# Side-chain changes in a minibinder against a nucleotidyltransferase domain

Target sequence: MIDNRKSSVDKIACILEGDTDVRLAYLFGSQATRLAYPLSDIDIAVYLKDGDRRLCLQKEEELAKELVISLGTDKIDLVILNVAGVELEHKVITTGRLLFSRDEAERIEYEEGVLLRYLDIKPYLDEYDRLLFERIKAGPKK

Starting binder sequence: MSEEELKAFFAELREKVKKLLSKVRKKILAGEKDIESPFNEYKKFLEDQKKENSENEEKQRIIRYFMEEAKIMFAVIFRRRRQ

The target was a polymerase beta nucleotidyltransferase domain-containing protein from Candidatus Hakubella thermalkaliphila. Helices 1 and 3 of the 83-residue binder lay across a largely helical site. Nonpolar target residues, including Ile108, Leu115, Leu116, Leu119 and Phe133, offered surfaces for packing, while Glu111, Glu112, Asp120 and Arg135 formed salt bridges with the binder.

All structures and binding outcomes here were computed, and none was measured. Each variant was built from, and compared with, the best design so far, called the incumbent.

## 1. F78K

Binder Phe78, on helix 3, had no steady contact with the target. The variant was predicted to enhance affinity, and it became the incumbent. Lys78 made no steady contact either, although binder Gln83 now rested against target Leu98. Any benefit was probably indirect.

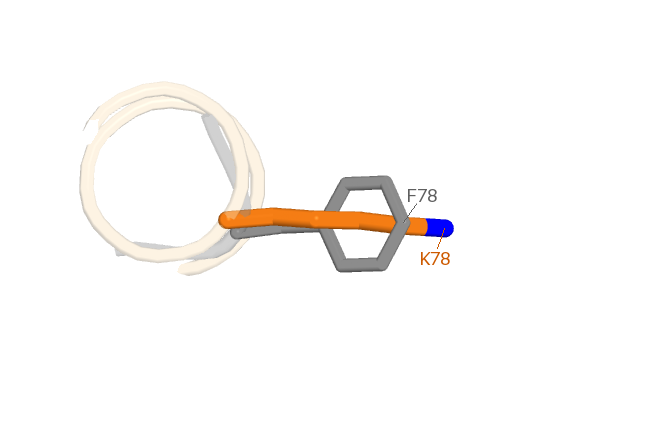
F78K, with the old side chain gray and the new one orange; target residues, blue in these close-ups, are too distant to appear here. The close-ups each come from a single predicted structure, whose polar contacts are dashed; some don't hold up in repeat predictions, and the text doesn't count them.

## 2. Y65F/R80Q

On helix 3, binder Tyr65 hydrogen-bonded to the backbone of target Leu119 and packed against Leu119, Lys122 and Pro123. Binder Arg80 hydrogen-bonded to the target backbone at Ile93 and Gly96, lay against Leu98 and Arg107, and formed a salt bridge with Glu111.

Against the incumbent, predicted binding was far worse. The binder shifted, and both residues lost their backbone hydrogen bonds, although Gln80 hydrogen-bonded to target Glu111. Removing either the hydroxyl or the positive charge could have been responsible.

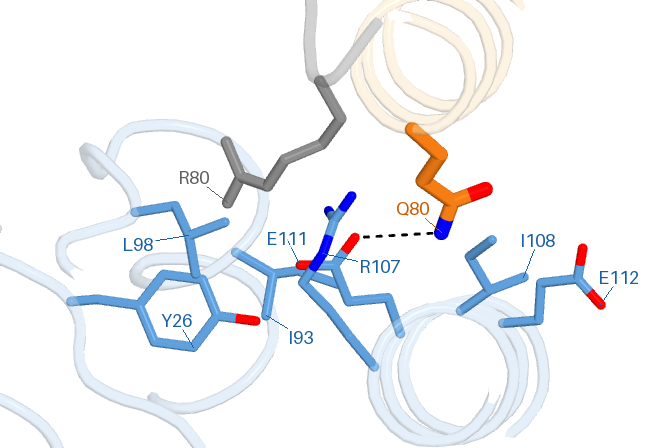
R80Q among target Ile93, Arg107, Ile108 and Glu111.

## 3. R14W/R80L

Binder Arg14, on helix 1, lay against target Leu116 and formed a salt bridge with Asp120, much as Arg80 paired with target Glu111. This variant probably bound much less strongly, according to the model, which could not place it reliably. Neither replacement could form a salt bridge, a plausible cause, though their effects were not separated.

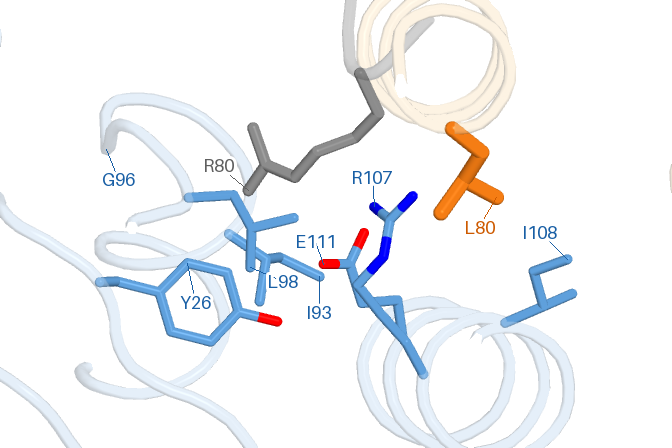
R80L near target Ile93, Gly96, Arg107 and Glu111.

## 4. E68Q/I72P

On helix 3, binder Glu68 had no steady target contact, and Ile72 only grazed target His90 and Thr94. The variant was predicted to preserve affinity, and the incumbent stayed. Neither new residue engaged the target steadily, which may explain the tolerance, although proline ordinarily strains a helix.

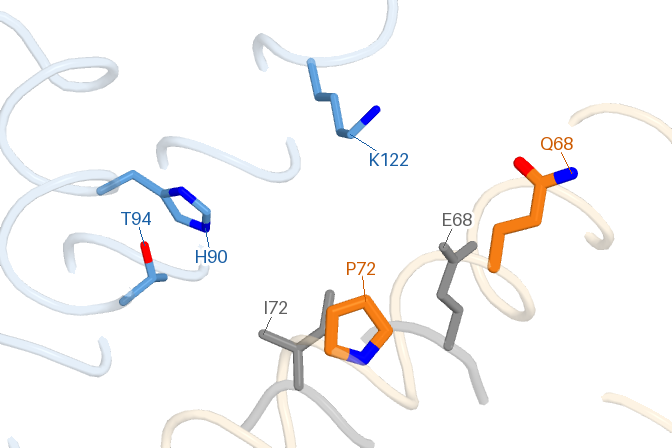
I72P and E68Q with target His90, Thr94 and Lys122.

## 5. I28V/R80A

Binder Ile28, on helix 1, packed against target Ile108, while Arg80 held target Glu111 and the nearby backbone. With these changes, the binder ended up with far worse predicted binding. Both shorter side chains only brushed the target, the binder moved, and its Tyr65 lost the hydrogen bond to target Leu119. Trimming two neighboring supports probably unsettled the wider interface.

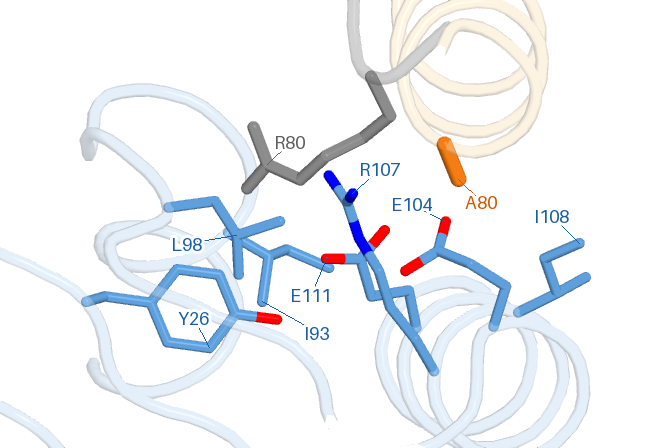
R80A near target Glu104, Arg107, Ile108 and Glu111.

## 6. E69V/R79V

On helix 3, binder Glu69 lay against target Leu119 and formed a salt bridge with Lys122. Binder Arg79 hydrogen-bonded to the backbone of target Ile93 and Thr94. The variant was expected to associate much less readily than the incumbent.

Val69 kept only the Leu119 contact, and Val79 had no steady partner. Besides removing polar contacts, the changes put two β-branched residues into one helix, which may have weakened it.

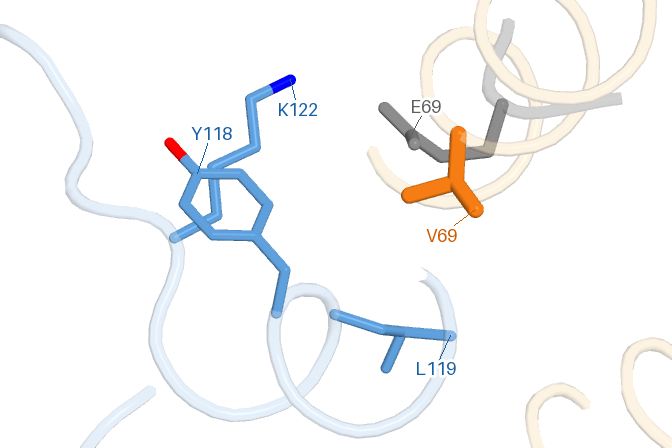
E69V beside target Tyr118, Leu119 and Lys122.

## 7. K18A

Binder Lys18, on helix 1, rested against target Leu116. The change was classed as strongly affinity-reducing in the prediction. No dependable bound arrangement emerged, and the single contact at stake did not explain so large an effect.

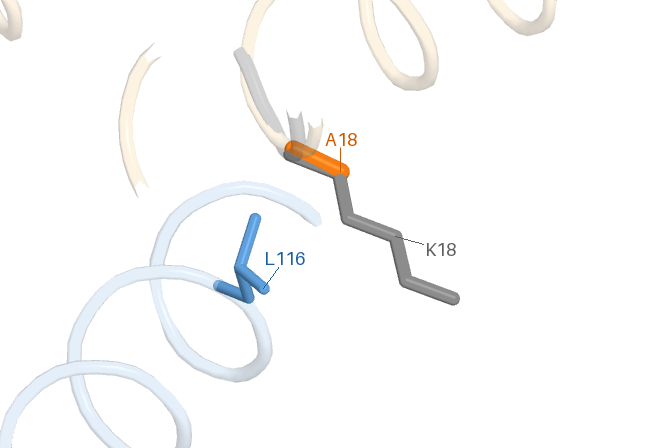
K18A laid onto the earlier design's pose, beside target Leu116.

## 8. L29V/F66W

Binder Leu29, on helix 1, touched target Ala105 and Ile108, and Phe66, on helix 3, touched target Leu119. Computed binding fell far below the incumbent's. The variant's position on the target was uncertain. Valine may have lacked reach, or tryptophan may have crowded the interface.

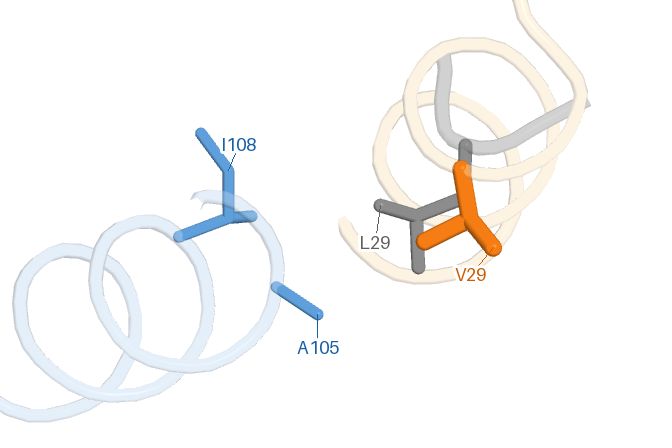
L29V beside target Ala105 and Ile108.

## 9. A75G

Binder Ala75, on helix 3, had no steady target contact. The A75G variant was predicted to bind much less strongly. Gly75 had no steady contact either. Glycine makes a backbone more flexible, so it may have destabilized the helix carrying nearby Val76 and Arg80.

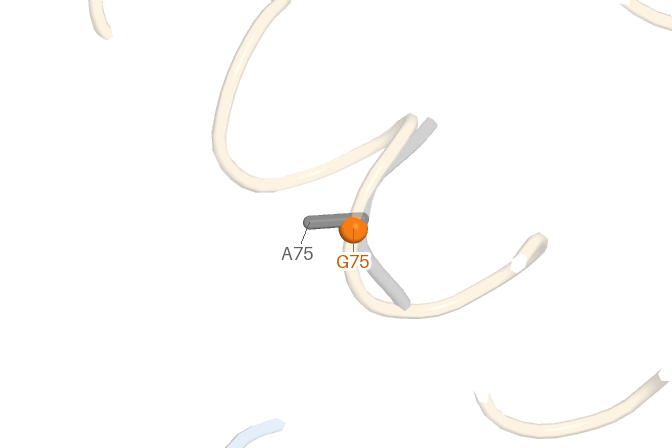
A75G, with no target residue close enough to be drawn.

## 10. R25Q/R79W

Binder Arg25, on helix 1, lay against target Ile108 and formed a salt bridge with Glu112, while Arg79 bonded to the target backbone at Ile93 and Thr94. The prediction marked this variant as sharply affinity-lowering. It could not be positioned with confidence. The loss of charge opposite Glu112 and the bulk of tryptophan were both possible causes.

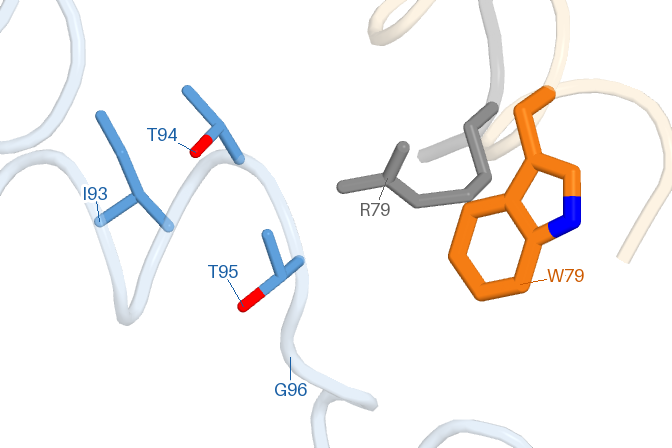
R79W laid onto the earlier design's pose, beside target Ile93, Thr94, Thr95 and Gly96.

## 11. R14N/E69W

Binder Arg14 and Glu69 formed salt bridges with target Asp120 and Lys122, respectively. With this pair of changes, the binder was expected to bind far worse. The modeled complex was unreliable. Asparagine lacked the reach and charge of arginine, and tryptophan may have been too large beside target Leu119, but neither was tested alone.

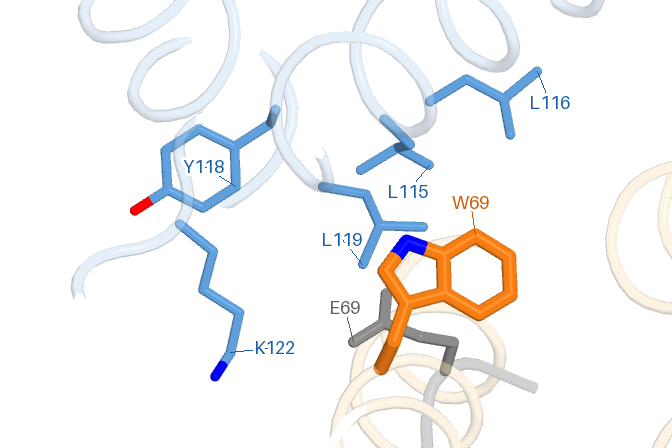
E69W near target Leu115, Tyr118, Leu119 and Lys122.

## 12. K18R

This change kept the positive charge of binder Lys18, which touched target Leu116. The variant was predicted to associate far less readily than the incumbent. As with alanine, no convincing complex emerged. A smaller and a larger residue had fared alike, and the contacts did not explain why.

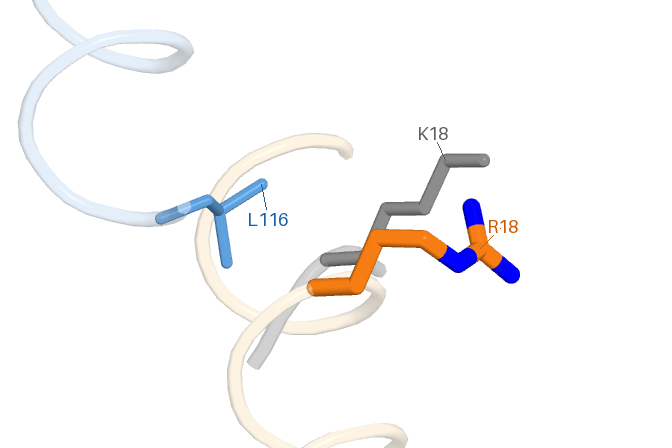
K18R beside target Leu116.

## 13. E57P/E69Q

Binder Glu57, near the start of helix 3, had no steady target contact, whereas Glu69 touched target Leu119 and paired with Lys122. The variant was computed to be affinity-enhancing, and both changes passed into the new incumbent.

Pro57 made no steady contact, and Gln69 kept the Leu119 packing without the salt bridge, which was evidently dispensable here. Unlike valine or tryptophan, glutamine preserved the shape of glutamate, and proline often suits a helix's first turn. Either change might have supplied the gain.

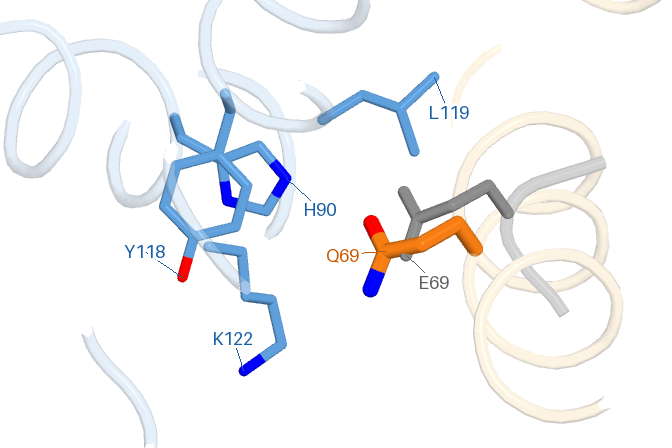
E69Q near target His90, Tyr118, Leu119 and Lys122.

## 14. F10Y

Binder Phe10, on helix 1, packed against target Pro123 and Phe133. Predicted binding was worse than the incumbent's. Tyr10 gained a hydrogen bond to the backbone of target Leu119 but lost both packing contacts. Burying a hydroxyl costs its bonds to water, and the new bond probably did not repay that cost.

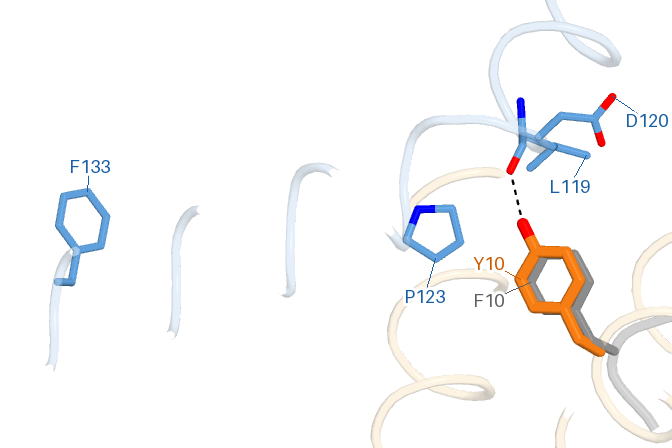
F10Y among target Leu119, Asp120, Pro123 and Phe133.

## 15. F10Y/R80Q

Binder Phe10 lay against target Pro123 and Phe133, while Arg80 bonded to the backbone of target Ile93 and paired with Glu111. The model indicated that this variant probably bound much less strongly.

Tyr10 hydrogen-bonded to target Leu119 and Asp120 and touched Phe133 and Ile136. Gln80 hydrogen-bonded to target Arg107 and Glu111 but lost the salt bridge and the Ile93 bond. Since F10Y alone had cost less, R80Q apparently added its own penalty, suggesting that neutral hydrogen bonds could not replace arginine's charge and reach.

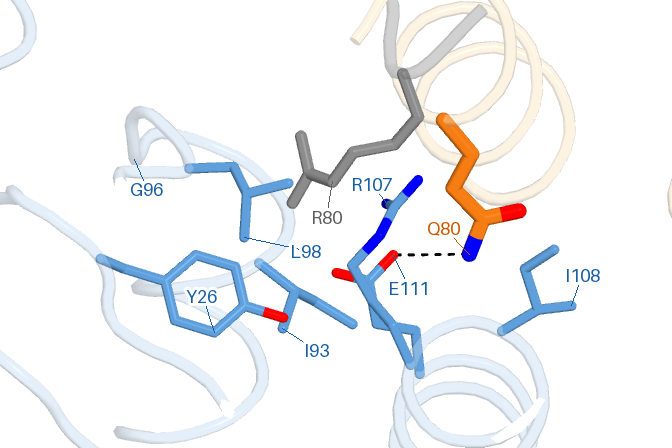
R80Q among target Ile93, Leu98, Arg107 and Glu111.

## 16. E58A/Q83E

Binder Glu58, on helix 3, touched target Leu132 and formed a salt bridge with Arg135. The terminal Gln83 grazed target Arg97 and Leu98. The variant was rated affinity-preserving in the prediction and was not carried forward.

Ala58 only skimmed target Ile136, Glu83 remained marginal, and binder Ile62 gained contact with target Phe133. The salt bridge at this edge of the site probably contributed little, or its loss was offset.

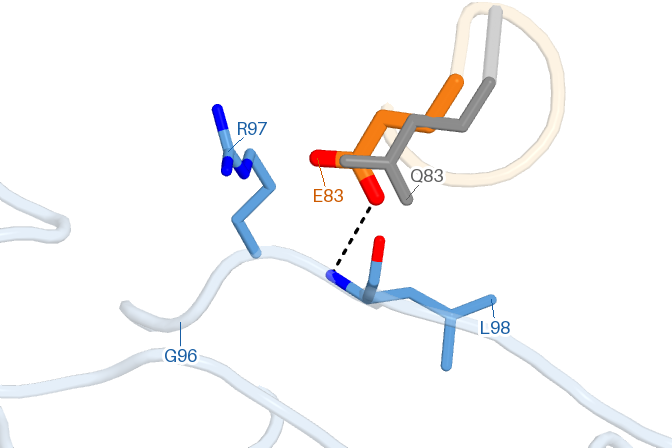
Q83E near target Gly96, Arg97 and Leu98.

## 17. F10Y/Q83N

Binder Phe10 packed against target Pro123 and Phe133, while Gln83 lightly touched target Arg97 and Leu98. These changes left the binder with worse predicted binding. Asn83 had no steady contact. Tyr10 bonded to the target's Leu119 backbone and touched Phe133 and Ile136, but again lost Pro123. The resemblance to F10Y alone pointed to tyrosine as the main cause.

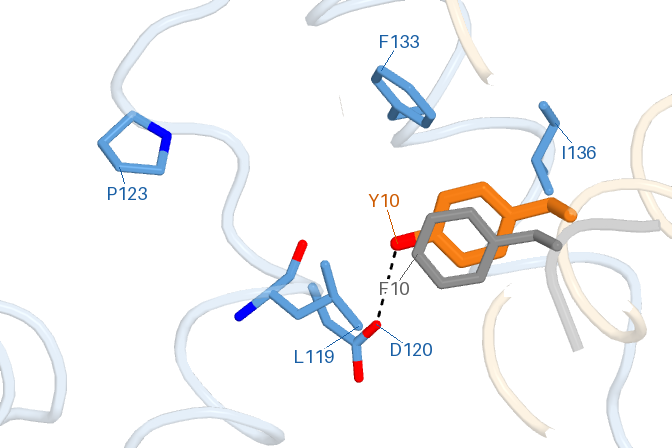
F10Y among target Leu119, Pro123, Phe133 and Ile136.

## 18. K18A/I63V

Binder Lys18 rested against target Leu116, and Ile63, on helix 3, had no steady target contact. The variant was expected to associate about as readily as the incumbent, which was retained.

Ala18 still touched Leu116, and Val63 made no steady contact. K18A had fared far worse earlier, so its effect apparently depended on context, whether I63V or the inherited E57P/E69Q.

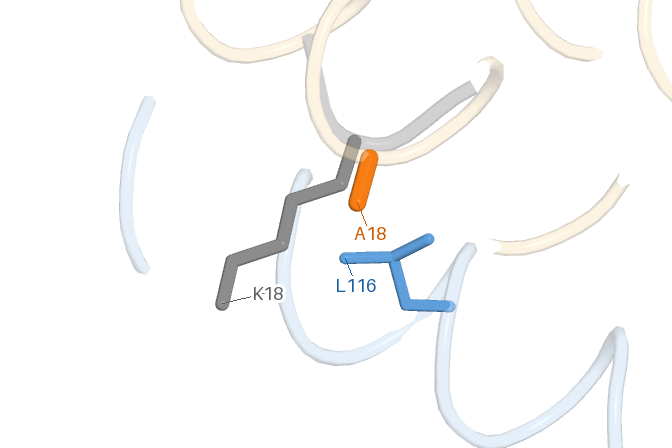
K18A beside target Leu116.

## 19. R79N

Binder Arg79 hydrogen-bonded to the backbone of target Thr94. The change was classed as neutral for predicted affinity and was not kept. Asn79 lost that bond and only brushed target Gly96. The bond therefore seemed dispensable, and the earlier losses with valine or tryptophan here may have reflected their shapes or the accompanying changes.

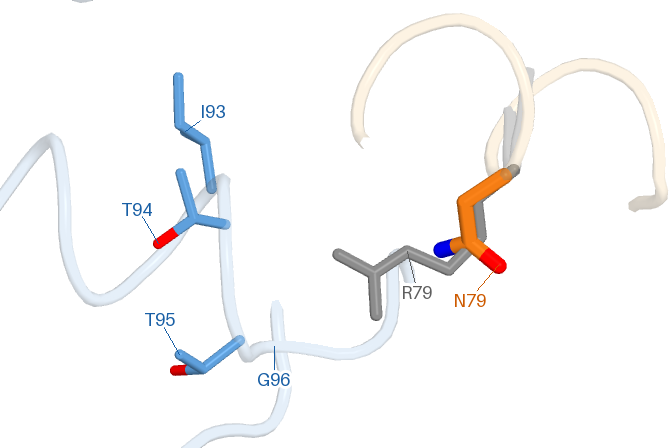
R79N beside target Ile93, Thr94, Thr95 and Gly96.

## The resulting design

The best design overall carried E57P/E69Q/F78K. Its interface was modeled with confidence, and its predicted binding was far better than that of the starting binder.

Final binder sequence: MSEEELKAFFAELREKVKKLLSKVRKKILAGEKDIESPFNEYKKFLEDQKKENSENPEKQRIIRYFMEQAKIMFAVIKRRRRQ

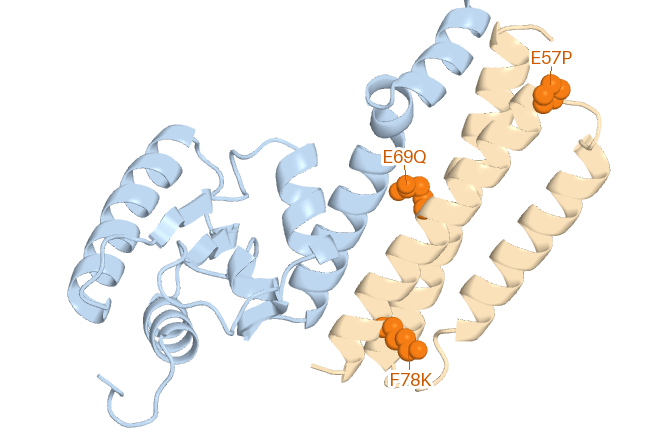
The final complex, with the target pale blue, the binder pale orange and side chains that differ from the start shown as orange spheres.

## What the predictions favor

This target favored nonpolar packing flanked by long, positively charged side chains. Binder Val17, Tyr65, Phe66, Gln69 and Met73 surrounded target Leu119, with Tyr65 also bonding to its backbone. Binder Leu21 covered target Leu116, while Ile28 and Leu29 met Ile108 and Ala105. At binder position 10, facing target Pro123 and Phe133, phenylalanine was preferred to tyrosine.

Binder Arg80, opposite target Glu111, was the best-supported charged anchor. Arg14 and Arg25, opposite target Asp120 and Glu112, also appeared worth keeping, although they were changed only in pairs with other residues. The salt bridges from binder positions 58 and 69 and the backbone bond from position 79 seemed optional. Lysine was the safest choice at position 18, where results depended on context.

Within helix 3, the predictions favored Lys78 and the combination of Pro57 with Gln69. They argued against glycine at position 75 and, less conclusively, against valine or tryptophan at positions 69 and 79. Above all, they disfavored giving up the arginines that faced the target's acidic residues.